Researcher: The target is a squalene/phytoene synthase family protein from Fructilactobacillus sanfranciscensis: MNREKMMASQLETMETSEAVIKKHSSTFYYAFSKLPRYQALSIFVVYDFLRQLDDAADNNNVEQFQLIKGIWESVKNGKPNTSLGKNLQLIFQVFQIPEKLIDEMILGQEEDLKKGGY

The starting nanobody, numbered sequentially along its chain, is: QVQLQESGGGLVQAGSSLRLACAATGSSSFEMLMGWYRQAPGKQRGMVAIILPGFPGTYADSVKGRFTISRDNAKNTVYLQMNSLKPEDTATYYCHATLLRLENHRIAFAAYWGQGTQVTVSS

The predicted pose of the binder on its target:
Amino acid sequence: MNREKMMASQLETMETSEAVIKKHSSTFYYAFSKLPRYQALSIFVVYDFLRQLDDAADNNNVEQFQLIKGIWESVKNGKPNTSLGKNLQLIFQVFQIPEKLIDEMILGQEEDLKKGGY
Amino acid sequence: QVQLQESGGGLVQAGSSLRLACAATGSSSFEMLMGWYRQAPGKQRGMVAIILPGFPGTYADSVKGRFTISRDNAKNTVYLQMNSLKPEDTATYYCHATLLRLENHRIAFAAYWGQGTQVTVSS
Repeated sequence: MNREKMMASQLETMETSEAVIKKHSSTFYYAFSKLPRYQALSIFVVYDFLRQLDDAADNNNVEQFQLIKGIWESVKNGKPNTSLGKNLQLIFQVFQIPEKLIDEMILGQEEDLKKGGY
Repeated sequence: QVQLQESGGGLVQAGSSLRLACAATGSSSFEMLMGWYRQAPGKQRGMVAIILPGFPGTYADSVKGRFTISRDNAKNTVYLQMNSLKPEDTATYYCHATLLRLENHRIAFAAYWGQGTQVTVSS
């Protein structure tokens, strides 16, 4: 109960993530919109985080990619100091999303960034 | 690719209980949203109950207090405990999962439906 209220308060600052998923995946937005608001926001934060990594890699924006990777590393190290990192820490613990899933994505995208520089 | 296999349906009398199960198999993924929908003949498919990992279930008003959704994330399985069944609960029950997949270093959200399991409640 108290954890859900605290989580909802923290996540409402991330409502721009909702706009991102609605624009890019309206079918999945509809499915998630049937949940209580704070639960739906949790999913939108995860989606937006992963999409930011994709966008940085696709645009060869190494600076932005390293910034987002740094946020993820701080989450894994238990010391997040950004709003996104604190939200991700809570969401990954509550959802029990395997950290390995994200690590594998980042590793592969780092390889793609290296190869893009013929 | 993911497959959803439902089980636990059947023919029962009003007031009885049934427990549905839906197991997700077939690929390396993370099931974000799992749940149950139902469709009676001539009607549209409607949400019965849905659940995220780590949260209580969300229910249609018509089943609140009688149905309980739960999940076992280690087995990638979602359950629907159906108590105090009524004839209006008669429908084909479909498992649904929305999952997160990382494919070729990219985000992929995918949704899957089971083939359905029949629940028939006689008065």

Modeller: All structures and binding effects here are model predictions, and experiments might show something different.

Researcher: Binder T98, in CDR3, lies against target F28 and F32. Does T98I leave the predicted affinity intact?

Modeller: No, predicted affinity actually increases. Isoleucine meets the same rings, and replacing a hydroxyl with hydrocarbon probably suits their nonpolar surface. This mutant becomes the working design.

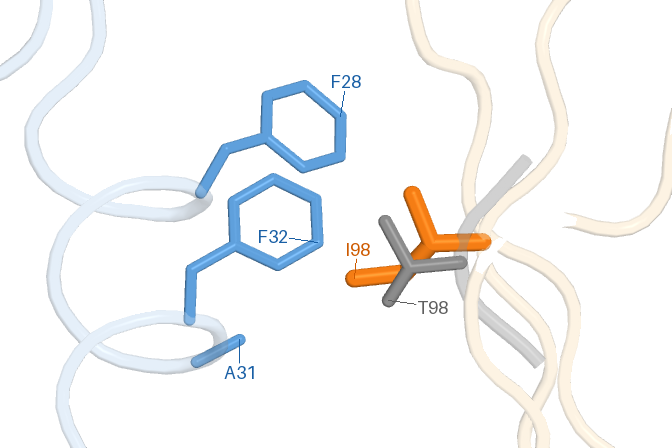
T98I beside target F28, A31 and F32, with the old side chain gray, the new one orange and target residues blue. Here and below, any dashes link polar atoms that lie close in one sampled model; a bond that most other predictions lack is treated as absent in the text.

Researcher: Binder P53, in CDR2, grazes target V94 and F95. Would P53N be expected to raise or lower binding?

Modeller: Lower it, most likely. Asparagine only brushes F95, and binder M47 and L100 lose contacts elsewhere. Proline may help by holding the loop's shape, so it stays.

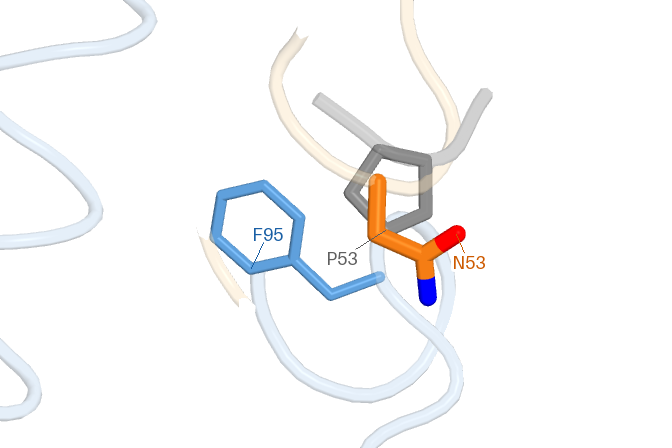
P53N beside target F95.

Researcher: In CDR3, H96 has no steady partner, while I107 sits against target L50, L101, I102 and M105. Is H96Y+I107V predicted to be a stronger binder than the working design, or a weaker one?

Modeller: A stronger one. Tyrosine just reaches target A31, and valine keeps the same partners except I102. Neighbouring contacts shift both ways, with binder R106 now resting on target D54. The smaller valine may let the loop settle better, but neither substitution can be credited alone. Both carry forward.

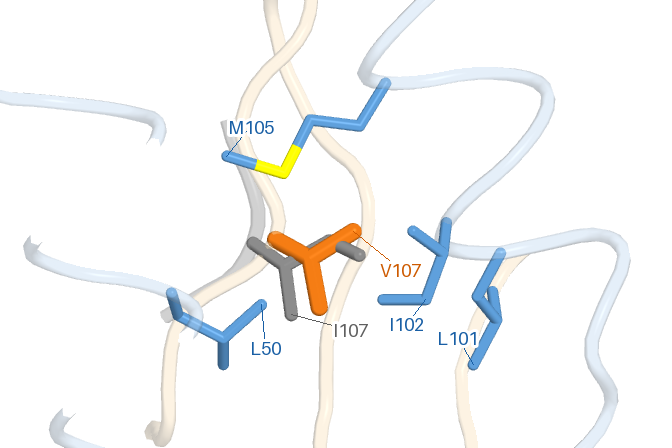
I107V among target L50, L101, I102 and M105.

Researcher: Binder L100, in CDR3, rests on target I97. If we swap in L100R, does the modelled binder hold on any differently?

Modeller: Yes, it is predicted to lose much of its hold. No reliable pose emerges, so the new contacts are unknown. A long, charged side chain is probably hard to accommodate in this hydrophobic region. Leucine stays.

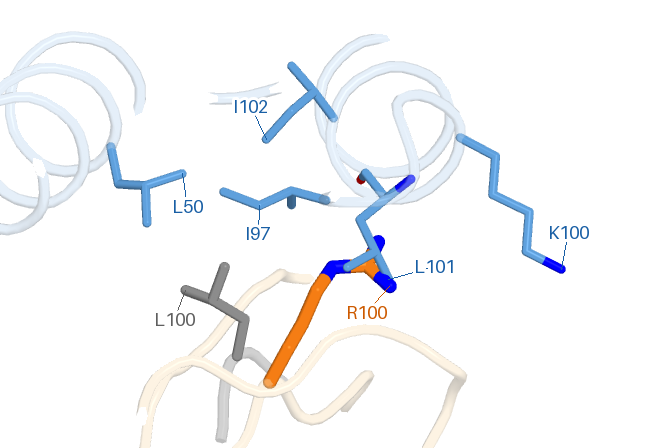
L100R laid onto the earlier design's pose, near target L50, I97, K100, L101 and I102.

Researcher: Binder I50, in CDR2, touches target K34 and L35. Would predicted binding be better or worse after I50L?

Modeller: Neither, it should be similar. Leucine keeps both partners, suggesting that either branching pattern can cover this surface. The working design keeps isoleucine.

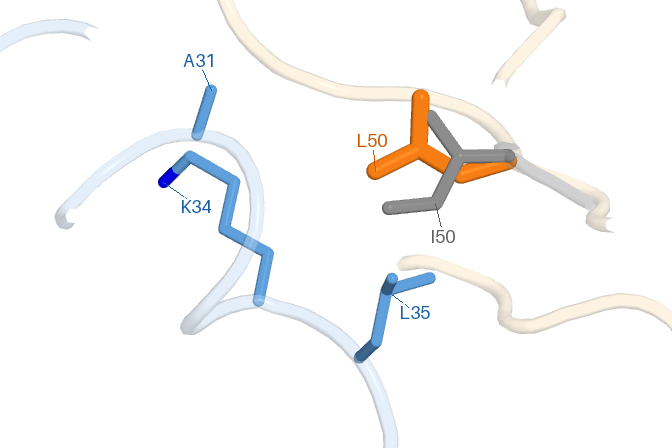
I50L near target A31, K34 and L35.

Researcher: Binder S28, in CDR1, makes no lasting contact, and R106, in CDR3, forms salt bridges with target D54 and D58. Is S28T+R106L expected to be affinity-enhancing or affinity-reducing?

Modeller: Expected to be neither. Threonine also finds no steady partner, and leucine gives up the salt bridges, only skimming D54. Binder P53 gains a backbone hydrogen bond with target Q96, among other shifts. These may compensate, or the bridges may add little, as is common when charges are exposed to water. Neither substitution is kept.

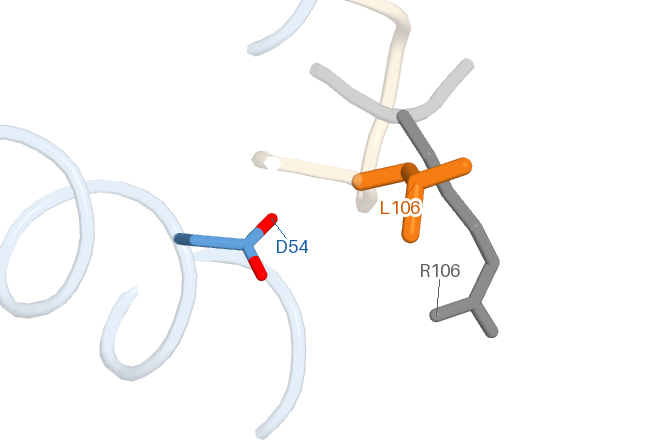
R106L beside target D54, with the old binder laid onto the new pose.

Researcher: Binder F30, in CDR1, covers target Q96, I97 and P98, while F109, in CDR3, nestles among target F28, F32, I43 and Y47. Does F30W+F109Y leave the predicted affinity intact?

Modeller: No, predicted affinity drops sharply. Tryptophan trades Q96 for target F95, and tyrosine loses F32 and I43. Its hydroxyl may be unwelcome in that nonpolar pocket, though the bulkier tryptophan could also be responsible. Both phenylalanines stay.

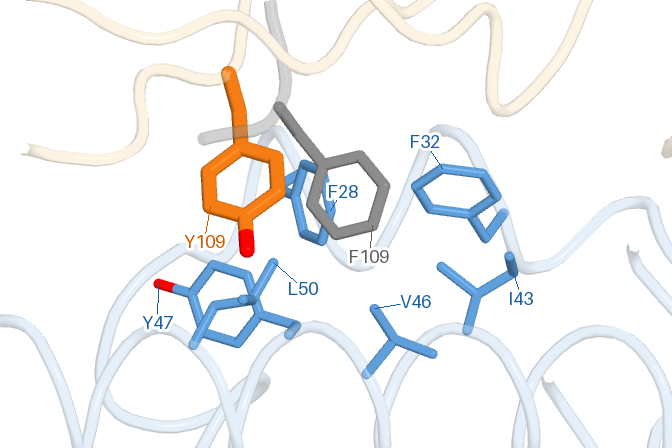
F109Y among target F28, F32, I43, V46, Y47 and L50.

Researcher: Binder L52, in CDR2, contacts target L35, Q39, I43 and F95. Would L52K be expected to raise or lower binding?

Modeller: Lower it considerably, most likely. Of those partners lysine retains only F95, and binder L33 comes away from target F32. The likely cost is moving a charge out of water into mostly hydrophobic surroundings. The substitution is dropped.

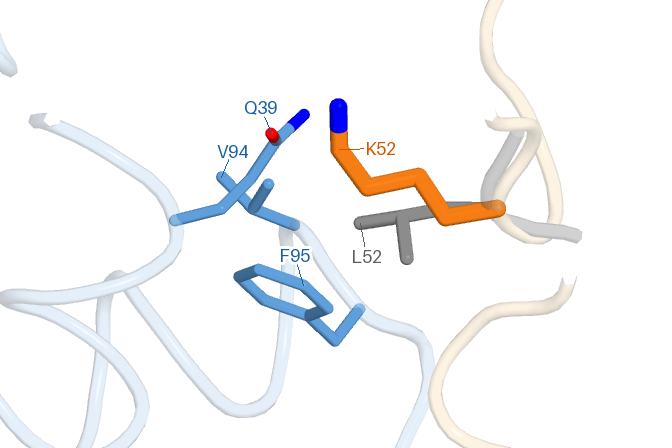
L52K near target Q39, V94 and F95, with the old binder laid onto the new pose.

Researcher: Binder L102, in CDR3, lies along target E104 and M105. Which better describes L102Y in the predictions, a stronger binder or a weaker one?

Modeller: Neither; it is predicted to bind equivalently. Tyrosine lies on the same residues, so there seems to be room for a ring but no reward for it. The working design is unchanged.

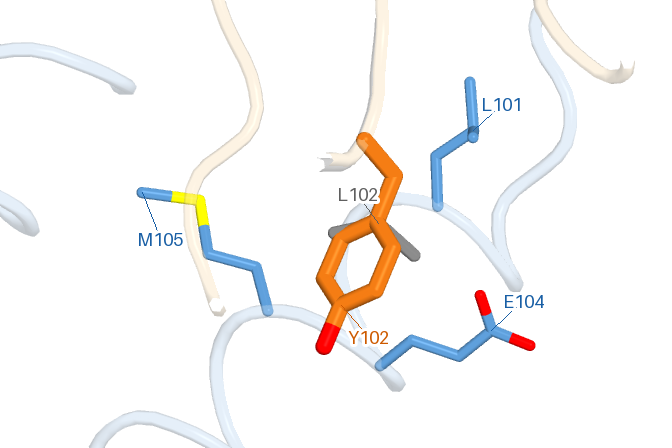
L102Y near target L101, E104 and M105.

Researcher: Binder L33, in CDR1, touches target F32, and P53 now leans on target F95. With L33R+P53L, does the modelled binder hold on any differently?

Modeller: Yes, its predicted hold is far weaker, and the pose is too uncertain to read contacts from. Arginine brings charge to an aromatic surface, while losing proline may loosen CDR2, as suspected with P53N. Either could contribute, and neither is kept.

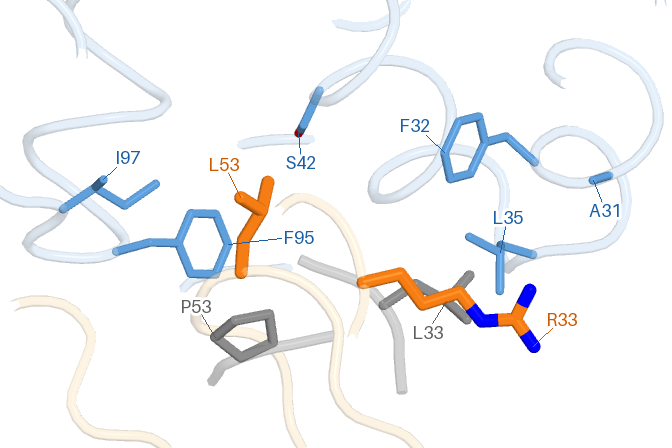
L33R+P53L near target A31, F32, L35, S42, F95 and I97.

Researcher: Binder F55, in CDR2, spreads over target R3, E4, M7, Q39, V94 and F95. Would predicted binding be better or worse after F55W?

Modeller: Neither, it should be about the same. Tryptophan reaches the same partners, so phenylalanine apparently covers the useful surface already. It remains in place.

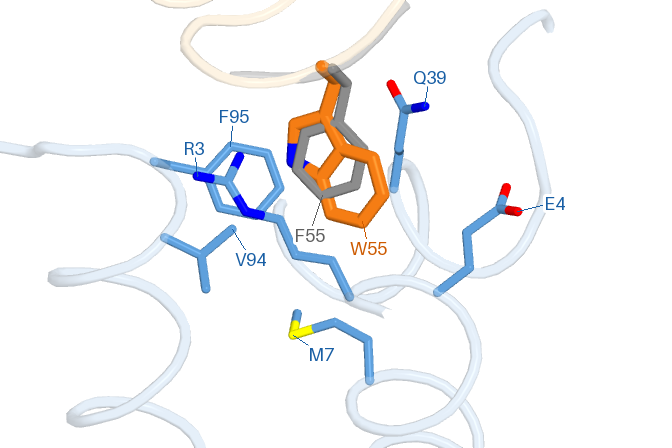
F55W against target R3, E4, M7, Q39, V94 and F95.

Researcher: Back to binder F109, in its pocket of target F28, F32, I43 and Y47. Is F109I expected to be affinity-enhancing or affinity-reducing?

Modeller: Expected to be strongly reducing. Isoleucine loses F32 and I43, just as tyrosine did in the double mutant. Hydrophobicity alone seems insufficient, and the pocket probably needs the reach and flat shape of a plain phenyl ring. F109 stays.

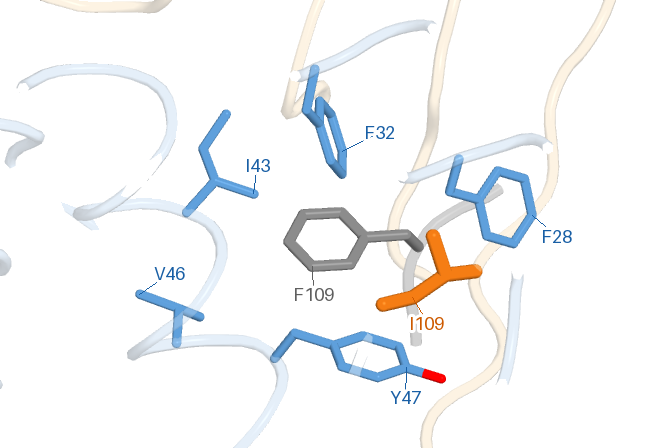
F109I among target F28, F32, I43, V46 and Y47.

Researcher: Binder L52 still sits among target L35, Q39, I43 and F95. Does L52E leave the predicted affinity intact?

Modeller: No, predicted affinity falls steeply. Glutamate hydrogen-bonds to Q39 and still touches F95, but loses L35 and I43. Taken with lysine, this suggests the site resists either charge, and the hydrogen bond does not repay the cost of burial. The mutant is set aside.

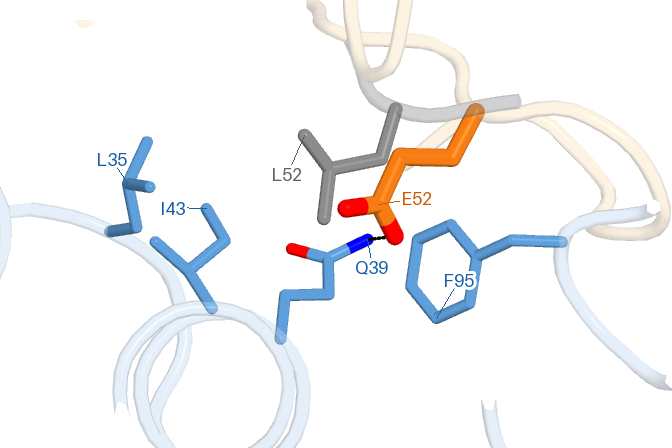
L52E among target L35, Q39, I43 and F95.

Researcher: At that same leucine, with the same partners, would L52A be expected to raise or lower binding?

Modeller: Raise it, most likely. Alanine keeps only L35 and F95, but binder M32, L33 and Y96 gain packing on target F32, L35 and A31, respectively. Leucine may have been a little bulky, and a small, uncharged side chain could let its neighbours seat more closely. This becomes the working design.

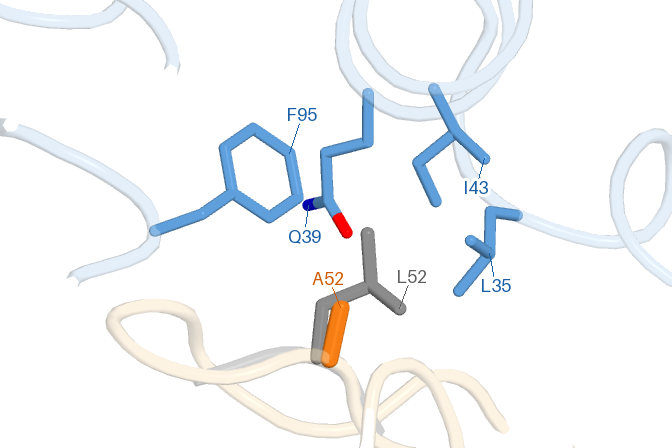
L52A among target L35, Q39, I43 and F95.

Researcher: In CDR3, V107 contacts target L50, L101 and M105, and A110 just brushes target F28. Is V107I+A110I predicted to be a stronger binder or a weaker one?

Modeller: A weaker one. Binder I107 exchanges L101 for target Q109, I110 still only brushes F28, and binder A52 loses target F95. Added bulk may nudge the binder out of place. That fits the earlier gain with valine, but position 107 never changes alone, so its role remains uncertain. Neither substitution is kept.

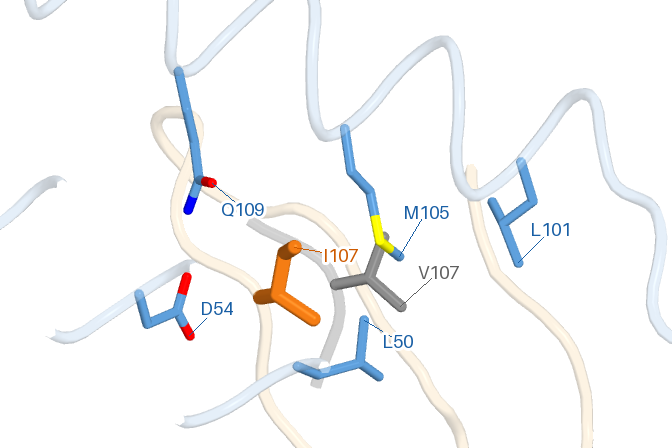
V107I near target L50, D54, L101, M105 and Q109.

Researcher: Which design comes out best overall?

Modeller: The one carrying L52A+H96Y+T98I+I107V. It is predicted to bind far better than the starting nanobody, and its modelled interface is confident. Its sequence is: QVQLQESGGGLVQAGSSLRLACAATGSSSFEMLMGWYRQAPGKQRGMVAIIAPGFPGTYADSVKGRFTISRDNAKNTVYLQMNSLKPEDTATYYCYAILLRLENHRVAFAAYWGQGTQVTVSS

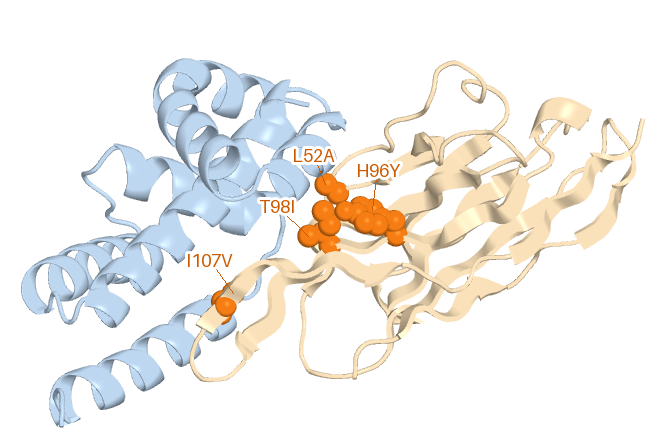
The final complex, with the target pale blue, the binder pale orange and side chains that differ from the start as orange spheres.

Researcher: What does this target want from a binder?

Modeller: The predictions favor well-fitted nonpolar side chains on a largely hydrophobic, helical surface. In CDR3, they favor phenylalanine at 109 for the pocket of target F28, F32, I43 and Y47, and isoleucine over threonine at 98 against the same phenylalanines. Leucine suits binder position 100, while Y96 and V107 are supported only as a pair.

In CDR2, they favor a small, uncharged residue at 52 beside target L35 and F95, with proline at 53. Binder F30, M32 and L33 extend the nonpolar cover, and H105 hydrogen-bonds to target G108, Q109 and D112, though none of these is changed on its own.

There is latitude for leucine at binder position 50, tryptophan at 55 and tyrosine at 102, and the R106 salt bridges appear dispensable. The predictions argue against either charge at 52, arginine at 100, and giving up P53 or F109. They also caution against the paired changes L33R+P53L, F30W+F109Y and V107I+A110I, since extra bulk is no guarantee of a better fit.